# Substitutions in a nanobody directed at cytochrome-b5 reductase

The target is cytochrome-b5 reductase from Thripinae.

Target sequence: MYRPNAEAGFPDGGKMSKVLDALKPGDKIDARGPTGRFFYRGNGKLAFKKDKKDPEPTVFHDVKKVIMLAGGSGITPMLQLIKHVVGDPTDDTKLELLFANKSEEDIMLRDQLEALAAKHPDQLKIWYTVDKAPAGWAYSQGFISADMIKQHLSPAAADTFVFLCGPKPMIQHACAPALKALGFPEDRIHKF

Starting nanobody, numbered sequentially along the chain: EVQLVESGGGLVQAGGSLRLSCAASGFTIINAHSYWYRQAPGKEREWVAAIFLSGYIVYADSVKGRFTISRDNSKNTVYLQMNSLKPEDTAVYYCNVRRYLGRFRYDNYWGQGTQVTVSS

Predicted starting complex, target first:
């Protein structure tokens, strides 16, 4: 049976015009990171304190895309956010993950990540990079770079927010310089 | 001119087996994620199995251990072997192939579907 617009009939896609509901105390993610506390309130509503002395969380609404740059065990808070977003059928926020590891066998939580991507292929997209690639490796090789981000992730945009979590050298020497070179605004980047 | 054509559906008694095929023409499945979905009457389409461009395979919990996805790049074909079929497996089964173009963009191809009916 031919479907003239198969993606319009695809049930796991987001409802693009869905109005954000007010967050309830039980609906948010409260996660601490090295640069402050992060709250995800659903449907692209984000709140965080940029430093411990900030008396009022900075709030962003209408975020439509979240980019996640993760290394090693830094995937853990990313998976928590991913599960929360894709587990809510009313949340149409798009998720992009670039996950860096030393080798293919070092990719943590891969079964869960790949299953979520398969179940929500229009909402969650995953790219990998490894330092030591096996023969026939289908993803990237090497440290995260501006070229890698440009080739595989969405460009900087007003509705895009970036999360970083991983080894300090990756964040400081790879991710942050690359994001700056590509025009990602610092006020839309959060380190876990 | 791109096509995905499913075949191998039919009527089978509970406990039986079927093998679905999804043949691609007009493009190669090598640099693509390949998926099987199914849709029962009155229900939303649901994911069943995936084989990613890397060769990594995942299954929905409801079919794990009973279904096997595979592909043959030389025949440009994706398969779904379905064993120990249950009446709740009754659905139209759809093949979906997403060929990677960079920047998380994909050419997204769907087959027409093949009916699987499992009688009790």
């Amino acid at each position: 049976m031919y479907r003239p617009n198969a993606e319009a009939g695809f049930p796991d896609g987001g409802k693009m015009s869905k109005v954000l509901d007010a967050l309830k105390p039980g609906d948010k993610i409260d996660a601490r990171g090295p640069t402050g506390r992060f709250f995800y309130r659903g449907n692209g509503k984000l709140a965080f304190k940029k430093d411990k002395k900030d008396p009022e969380p900075t709030v962003f609404h209408d975020v439509k895309k979240v980019i996640m740059l993760a290394g090693g065990s830094g995937i853990t808070p990313m998976l928590q956010l991913i599960k929360h977003v894709v587990g809510d059928p009313t949340d149409d926020t798009k998720l992009e993950l670039l996950f860096a590891n030393k080798s293919e066998e070092d990719i943590m939580l891969r079964d869960q990540l790949e299953a979520l991507a398969a179940k929500h292929p229009d909402q969650l997209k995953i790219w990998y990079t490894v330092d030591k690639a096996p023969a026939g490796w289908a993803y990237s090789q090497g440290f995260i770079s501006a070229d890698m981000i440009k080739q595989h992730l969405s460009p900087a945009a007003a509705d895009t927010f970036v999360f970083l979590c991983g080894p300090k050298p990756m964040i400081q020497h790879a991710c942050a310089p690359a994001l700056k070179a590509l025009g990602f605004p610092e006020d839309r980047i959060h380190k876990f | 001119e791109v096509q995905l054509v499913e075949s191998g559906g039919g009527l089978v008694q509970a406990g039986g087996s079927l093998r679905l095929s999804c043949a691609a023409s007009g493009f190669t499945i090598i640099n693509a994620h390949s998926y099987w979905y199914r849709q029962a009457p009155g229900k939303e389409r649901e994911w069943v199995a995936a084989i990613f461009l890397s060769g990594y395979i995942v299954y929905a919990d409801s079919v794990k251990g009973r279904f096997t996805i595979s592909r043959d790049n030389s025949k440009n074909t994706v398969y779904l072997q379905m064993n120990s079929l249950k009446p709740e497996d009754t659905a139209v089964y759809y093949c979906n192939v997403r060929r990677y173009l960079g920047r998380f963009r994909y050419d997204n191809y769907w087959g027409q579907g093949t009916q699987v009916t499992v009688s009790s």

Every structure and effect on binding described here comes from computational prediction, not measurement.

## 1. S54->A/Y100->K/R103->M

The S54->A/Y100->K/R103->M variant is predicted to bind far more loosely than the starting nanobody, our initial working design. It has no reliable modelled pose, so we can only ask what it gives up.

In the binder's CDR2, S54 rests against target Y139. In CDR3, Y100 lies against target W127 and hydrogen-bonds to H152, while R103 hydrogen-bonds to the target backbone at K150 and Q151. The substitutions remove a hydroxyl, a phenol ring and a guanidinium group together, so none can be singled out.

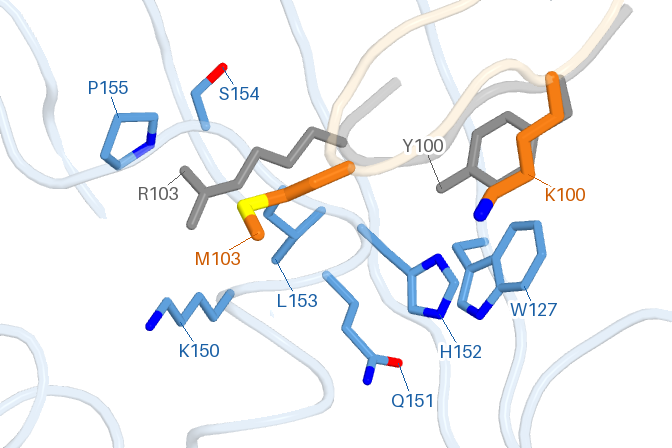
R103->M and Y100->K near target W127 and K150 to P155, with old side chains in gray, new ones in orange and target residues in blue. Throughout, dashed lines are the polar contacts of just the one model drawn; only those that persist from model to model count as bonds in the text.

## 2. R98->Y/Y100->F/R103->Q

For R98->Y/Y100->F/R103->Q, the predicted verdict is strongly unfavorable, again without a dependable pose. Binder R98, in CDR3, touches target P121 and forms a salt bridge with D122, which tyrosine cannot do. Phenylalanine keeps the ring of Y100 but lacks the hydroxyl for bonding to target H152, and glutamine is shorter than R103 and uncharged. Any of these changes could contribute.

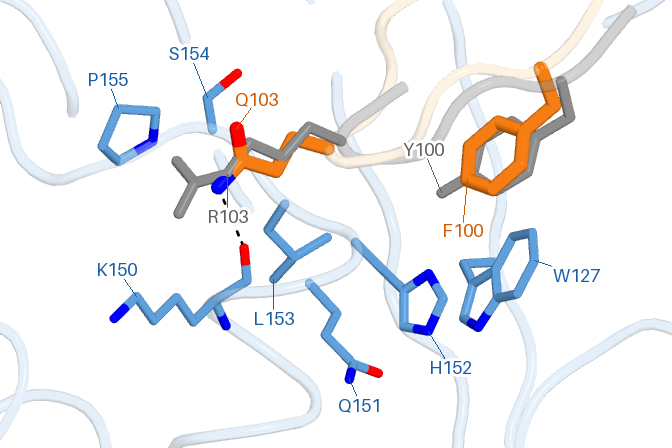
R103->Q and Y100->F beside target W127, K150, Q151 and H152.

## 3. F104->V

With F104->V, modelled binding worsens sharply, and no convincing complex emerges. In the working design, this CDR3 phenylalanine nestles among target E96, K125, I126, W127 and L153, while its backbone hydrogen-bonds to K125 and H152. Valine is also hydrophobic, but it is short and branches next to the backbone. It probably cannot reach far enough to fill the site.

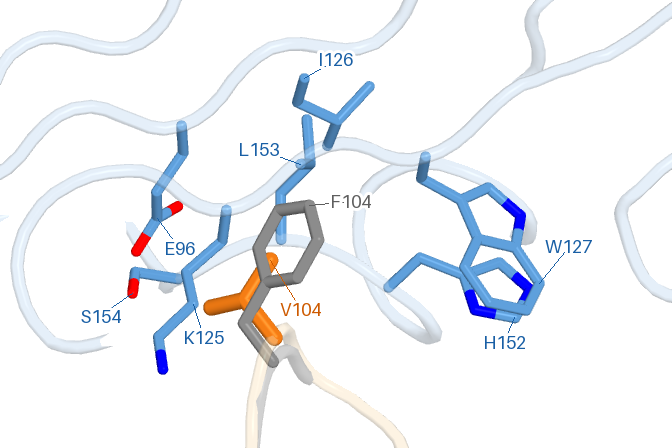
F104->V among target E96, K125, I126, W127, H152 and L153.

## 4. Y100->L

Y100->L reads as a large predicted loss in affinity, with the binder's placement left uncertain. Here binder position 100 changes alone. Leucine offers neither a flat aromatic face for target W127 nor a hydrogen-bonding group for H152. We can infer that hydrophobicity is not enough here, although the roles of ring and hydroxyl remain entangled.

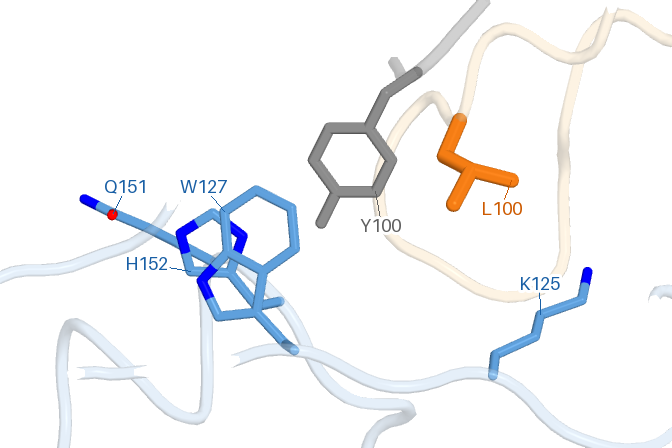
Y100->L laid onto the earlier design's pose, near target K125, W127, Q151 and H152.

## 5. A50->L

By the model's reckoning, A50->L is a weaker binder than the working design. Binder A50, in CDR2, only grazes target A118. With leucine the pose shifts, and the new side chain meets target F10 instead. Binder Y35 loses its contacts with target A118 and P121, and framework residue W47 loses target K119. A likely explanation is that the original arrangement has no room for the larger side chain.

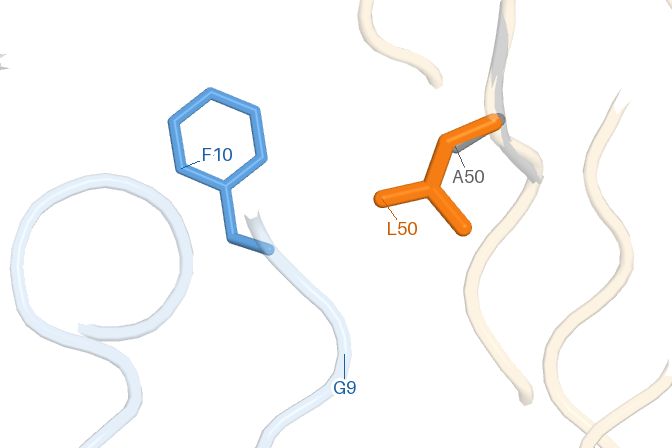
A50->L near target G9 and F10, with the old binder laid onto the new pose.

## 6. F52->Y/S54->M/R103->F

The computed outcome for F52->Y/S54->M/R103->F, relative to the working design, is a heavy loss, and no trustworthy pose is found. Binder F52, in CDR2, lies against helical target residues E114 and A118, and tyrosine adds a hydroxyl to its ring. Methionine adds bulk beside target Y139, while phenylalanine at 103 has no side-chain donor for the backbone of target K150. Crowding and lost hydrogen bonding are both plausible.

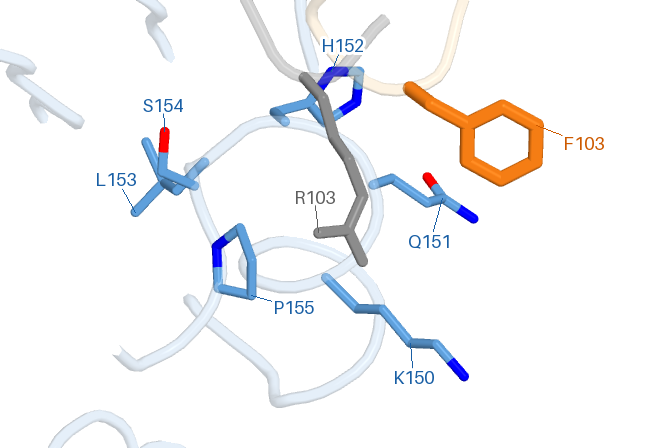
R103->F laid onto the earlier design's pose, beside target K150 to P155.

## 7. R103->P

R103->P is expected to bind much more loosely than the working design, and the model cannot place it with confidence. Binder R103 hydrogen-bonds to the backbone of target K150 and pairs its own backbone with that of Q151. Proline removes both the long side chain and the backbone NH, and it restricts the loop's shape. Either the missing bonds or a distorted CDR3 could explain the result.

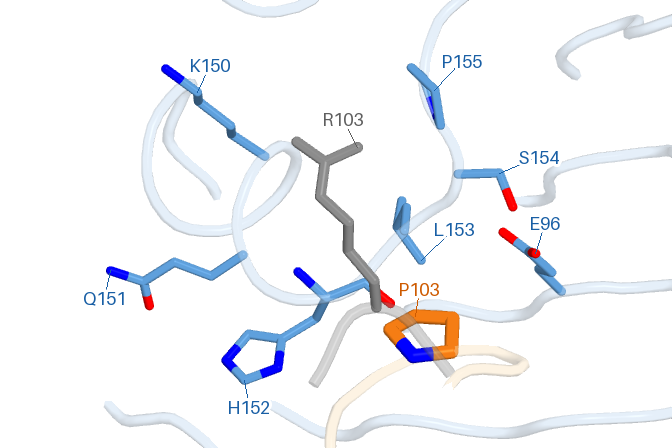
R103->P laid onto the earlier design's pose, near target E96 and K150 to P155.

## 8. Y56->L

Looking at Y56->L, the predicted verdict is very unfavorable, with no settled pose. Binder Y56, in CDR2, lies across target R110, D111 and E114 and hydrogen-bonds to D111. Tyrosine suits this charged helix surface because it combines a broad face with a polar tip. Leucine has neither, which probably accounts for the loss.

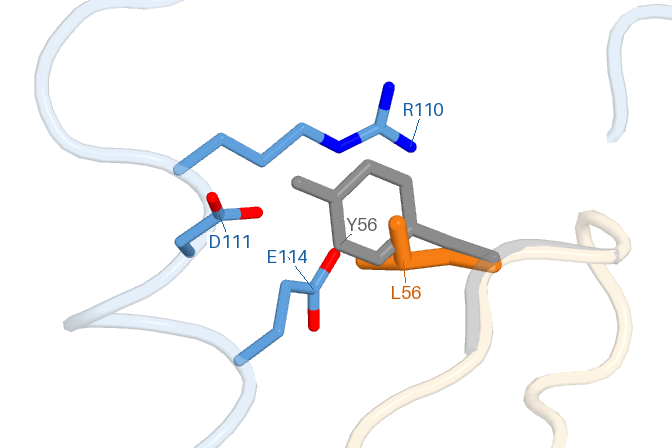
Y56->L laid onto the earlier design's pose, beside target R110, D111 and E114.

## 9. F52->M

With F52->M, modelled binding improves. Methionine touches the same target residues as phenylalanine did, E114 and A118. Nearby, binder S54 gains a hydrogen bond to target R110, while binder L53 loses contact with target A138. The slimmer, more flexible side chain may let CDR2 settle more comfortably against the helix. This variant becomes the working design.

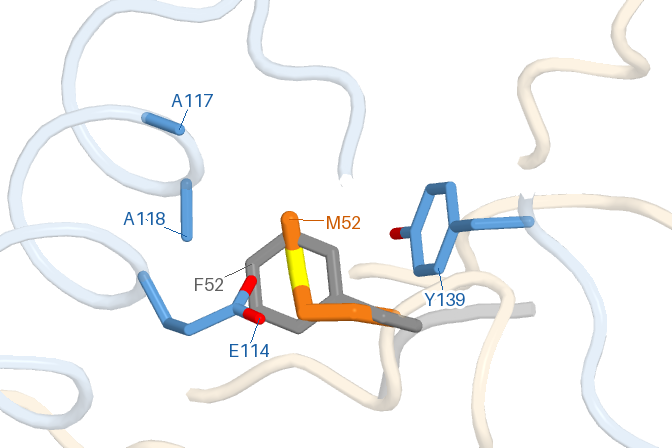
F52->M beside target E114, A117, A118 and Y139.

## 10. V58->K

V58->K brings a steep drop in predicted affinity and yields no reliable pose. Binder V58, in CDR2, sits against target E114 and A115. Lysine might seem a good match for the acidic D111 and E114, but a nearby opposite charge does not guarantee a salt bridge. This spot may be too confined for a long, charged side chain.

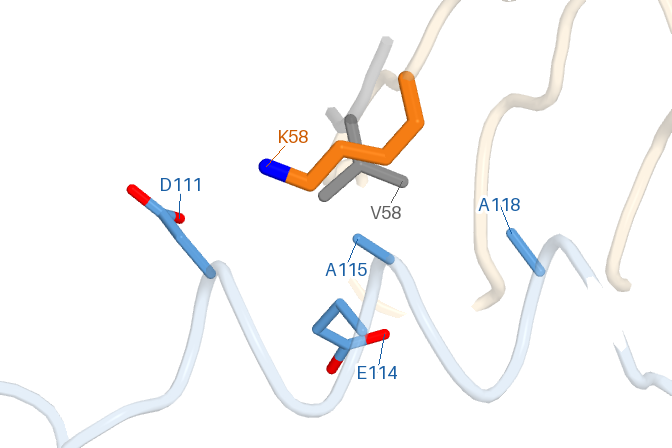
V58->K near target D111, E114, A115 and A118.

## 11. S54->D

The model rates S54->D a stronger binder than the working design. The serine's hydrogen bond to target R110 becomes a salt bridge, and contact with Y139 is kept. Binder V58 gains contact with target D111, while binder M52 loses target A118. The aspartate also comes close to the like-charged target E104, but attraction to R110 apparently outweighs that repulsion. D54 joins M52 in the working design.

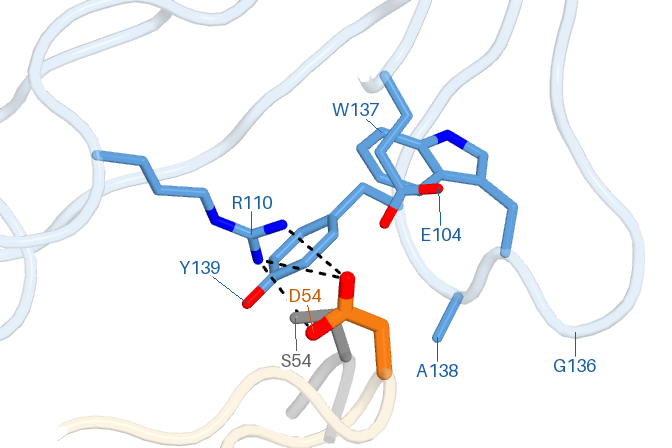
S54->D among target E104, R110 and G136 to Y139.

## 12. L53->P/Y56->D/Y100->N

For L53->P/Y56->D/Y100->N, the computed outcome is a large loss, without a credible pose. Binder L53 rests against target loop residues A138 and Y139, and proline would shorten its reach and constrain CDR2. Aspartate at 56 puts a negative charge near target D111 and E114, while asparagine at 100 removes the ring beside target W127. Both tyrosines already look sensitive, so we learn little about proline at 53.

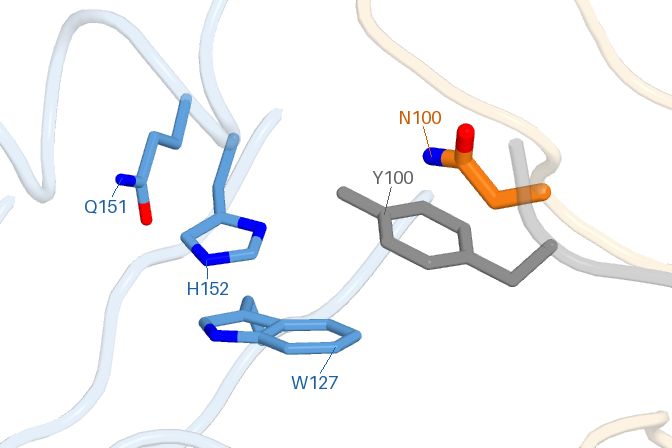
Y100->N laid onto the earlier design's pose, near target W127, Q151 and H152.

## 13. N108->S

N108->S is predicted to bind about as well as the working design. Neither side chain at this CDR3 position makes lasting contact with the target. Elsewhere, binder D54 gains target A138, binder Y56 loses target E114, and the salt bridge from binder R98 to target D122 disappears. These changes apparently cancel or matter little, and the working design stays as it is.

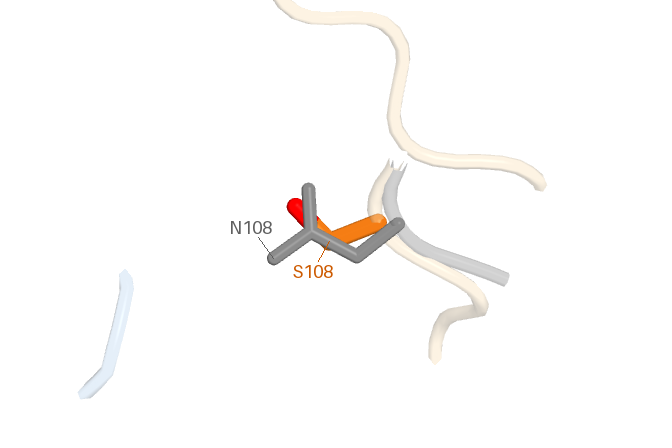
N108->S, with no target residue close enough to be drawn.

## 14. G102->H

The predicted verdict on G102->H is neutral. Glycine and histidine alike only brush target Q151, so the added ring finds little to engage from this CDR3 position. Binder R98 again loses its salt bridge, and binder F104 loses its backbone hydrogen bond to target H152, with no clear net cost. The working design keeps glycine.

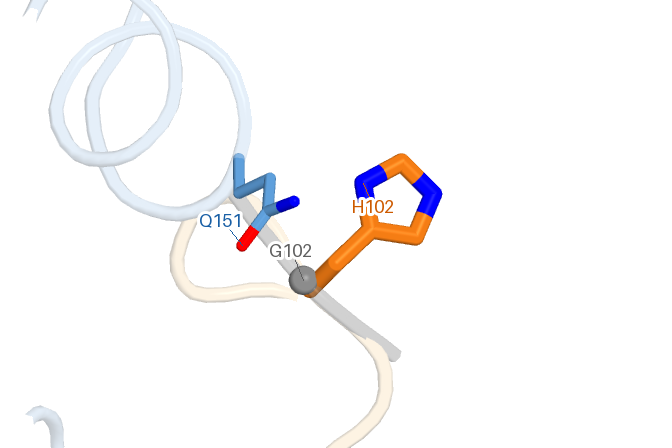
G102->H beside target Q151.

## 15. L53->I/F104->M/N108->S

With L53->I/F104->M/N108->S, modelled binding improves. Binder I53 keeps the contacts with target A138 and Y139. Binder M104 occupies the same site as phenylalanine and retains the backbone bonds to target K125 and H152, presumably because it has the reach that valine lacks. Binder S108 stays off the interface and, as with N108->S alone, binder Y56 loses target E114 and binder R98 loses its salt bridge.

The contacts do not explain the gain. Since N108->S is neutral by itself, a subtly better fit at 53 or 104 is plausible, but neither substitution is tested alone. All three enter the working design.

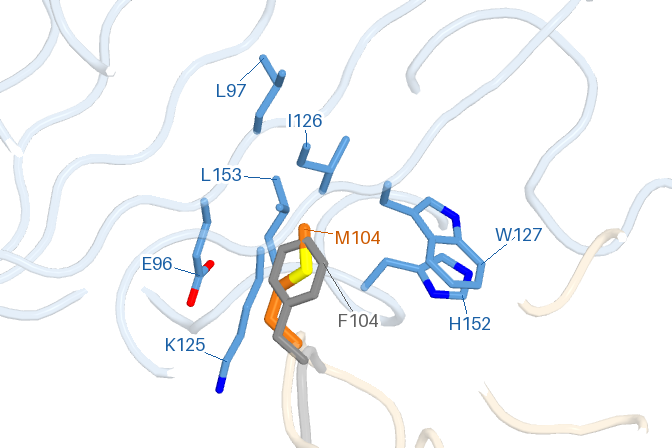
F104->M among target E96, L97, K125, I126, W127, H152 and L153.

## 16. Y56->M/R98->K/G102->D

Y56->M/R98->K/G102->D reads as a large loss in predicted affinity. Binder M56 touches target R110, D111 and E114 but lacks tyrosine's hydrogen bond to D111. Binder K98 keeps contact with target P121, and binder D102 still only skims target Q151. Binder R103 also loses its bond to the backbone of target K150. The missing hydrogen bonds may explain the drop, in keeping with Y56->L, but no single substitution can be blamed.

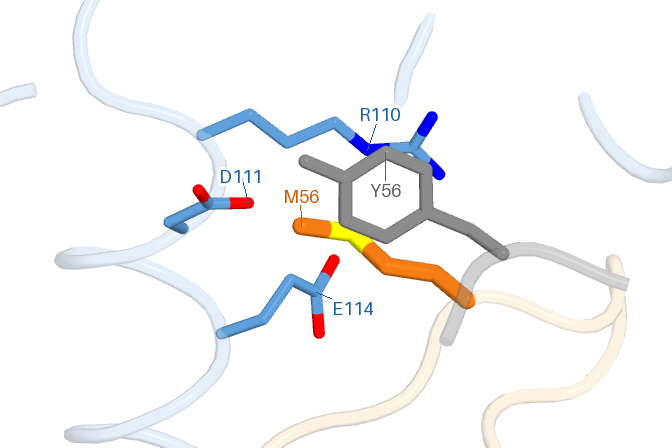
Y56->M beside target R110, D111 and E114.

## The resulting design

The best design is variant 15, which carries F52->M/L53->I/S54->D/F104->M/N108->S. It is predicted to bind far better than the starting nanobody, and its interface is modelled with confidence.

Final sequence: EVQLVESGGGLVQAGGSLRLSCAASGFTIINAHSYWYRQAPGKEREWVAAIMIDGYIVYADSVKGRFTISRDNSKNTVYLQMNSLKPEDTAVYYCNVRRYLGRMRYDSYWGQGTQVTVSS

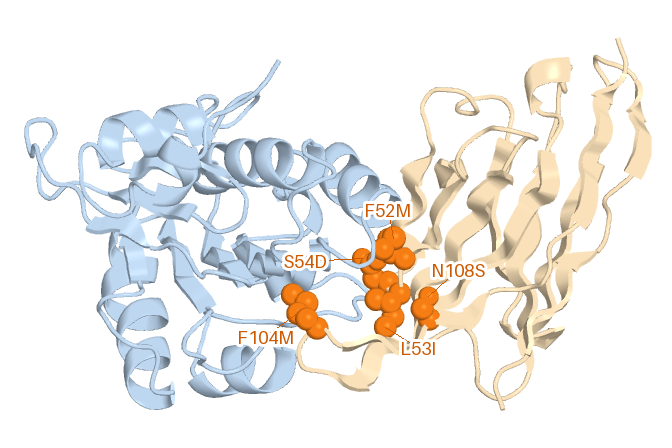
The whole final complex, with the target in pale blue, the binder in pale orange and side chains that differ from the start as orange spheres.

## What this target wants from a binder

Along the target helix spanning R110 to K119, the predictions favor flexible methionine at binder position 52, aspartate at 54 to pair with target R110, and tyrosine at 56 to hydrogen-bond to target D111. Binder positions 50 and 58 do best with their small, nonpolar alanine and valine, and leucine or isoleucine at 53 covers target A138 and Y139. Binder Y35, Y37 and W47 complete this side of the interface around target A118.

In CDR3, the predictions favor tyrosine at 100 against target W127 and H152, arginine at 103 along the backbone of target K150 and Q151, and methionine or phenylalanine at 104 to fill the site beside target I126 and L153. Binder positions 102 and 108 contribute little directly, and the salt bridge from binder R98 to target D122 appears dispensable.

The modelled results argue against bulk at 50, lysine at 58, proline at 103, a short branched side chain at 104, and replacing the tyrosine at either 56 or 100.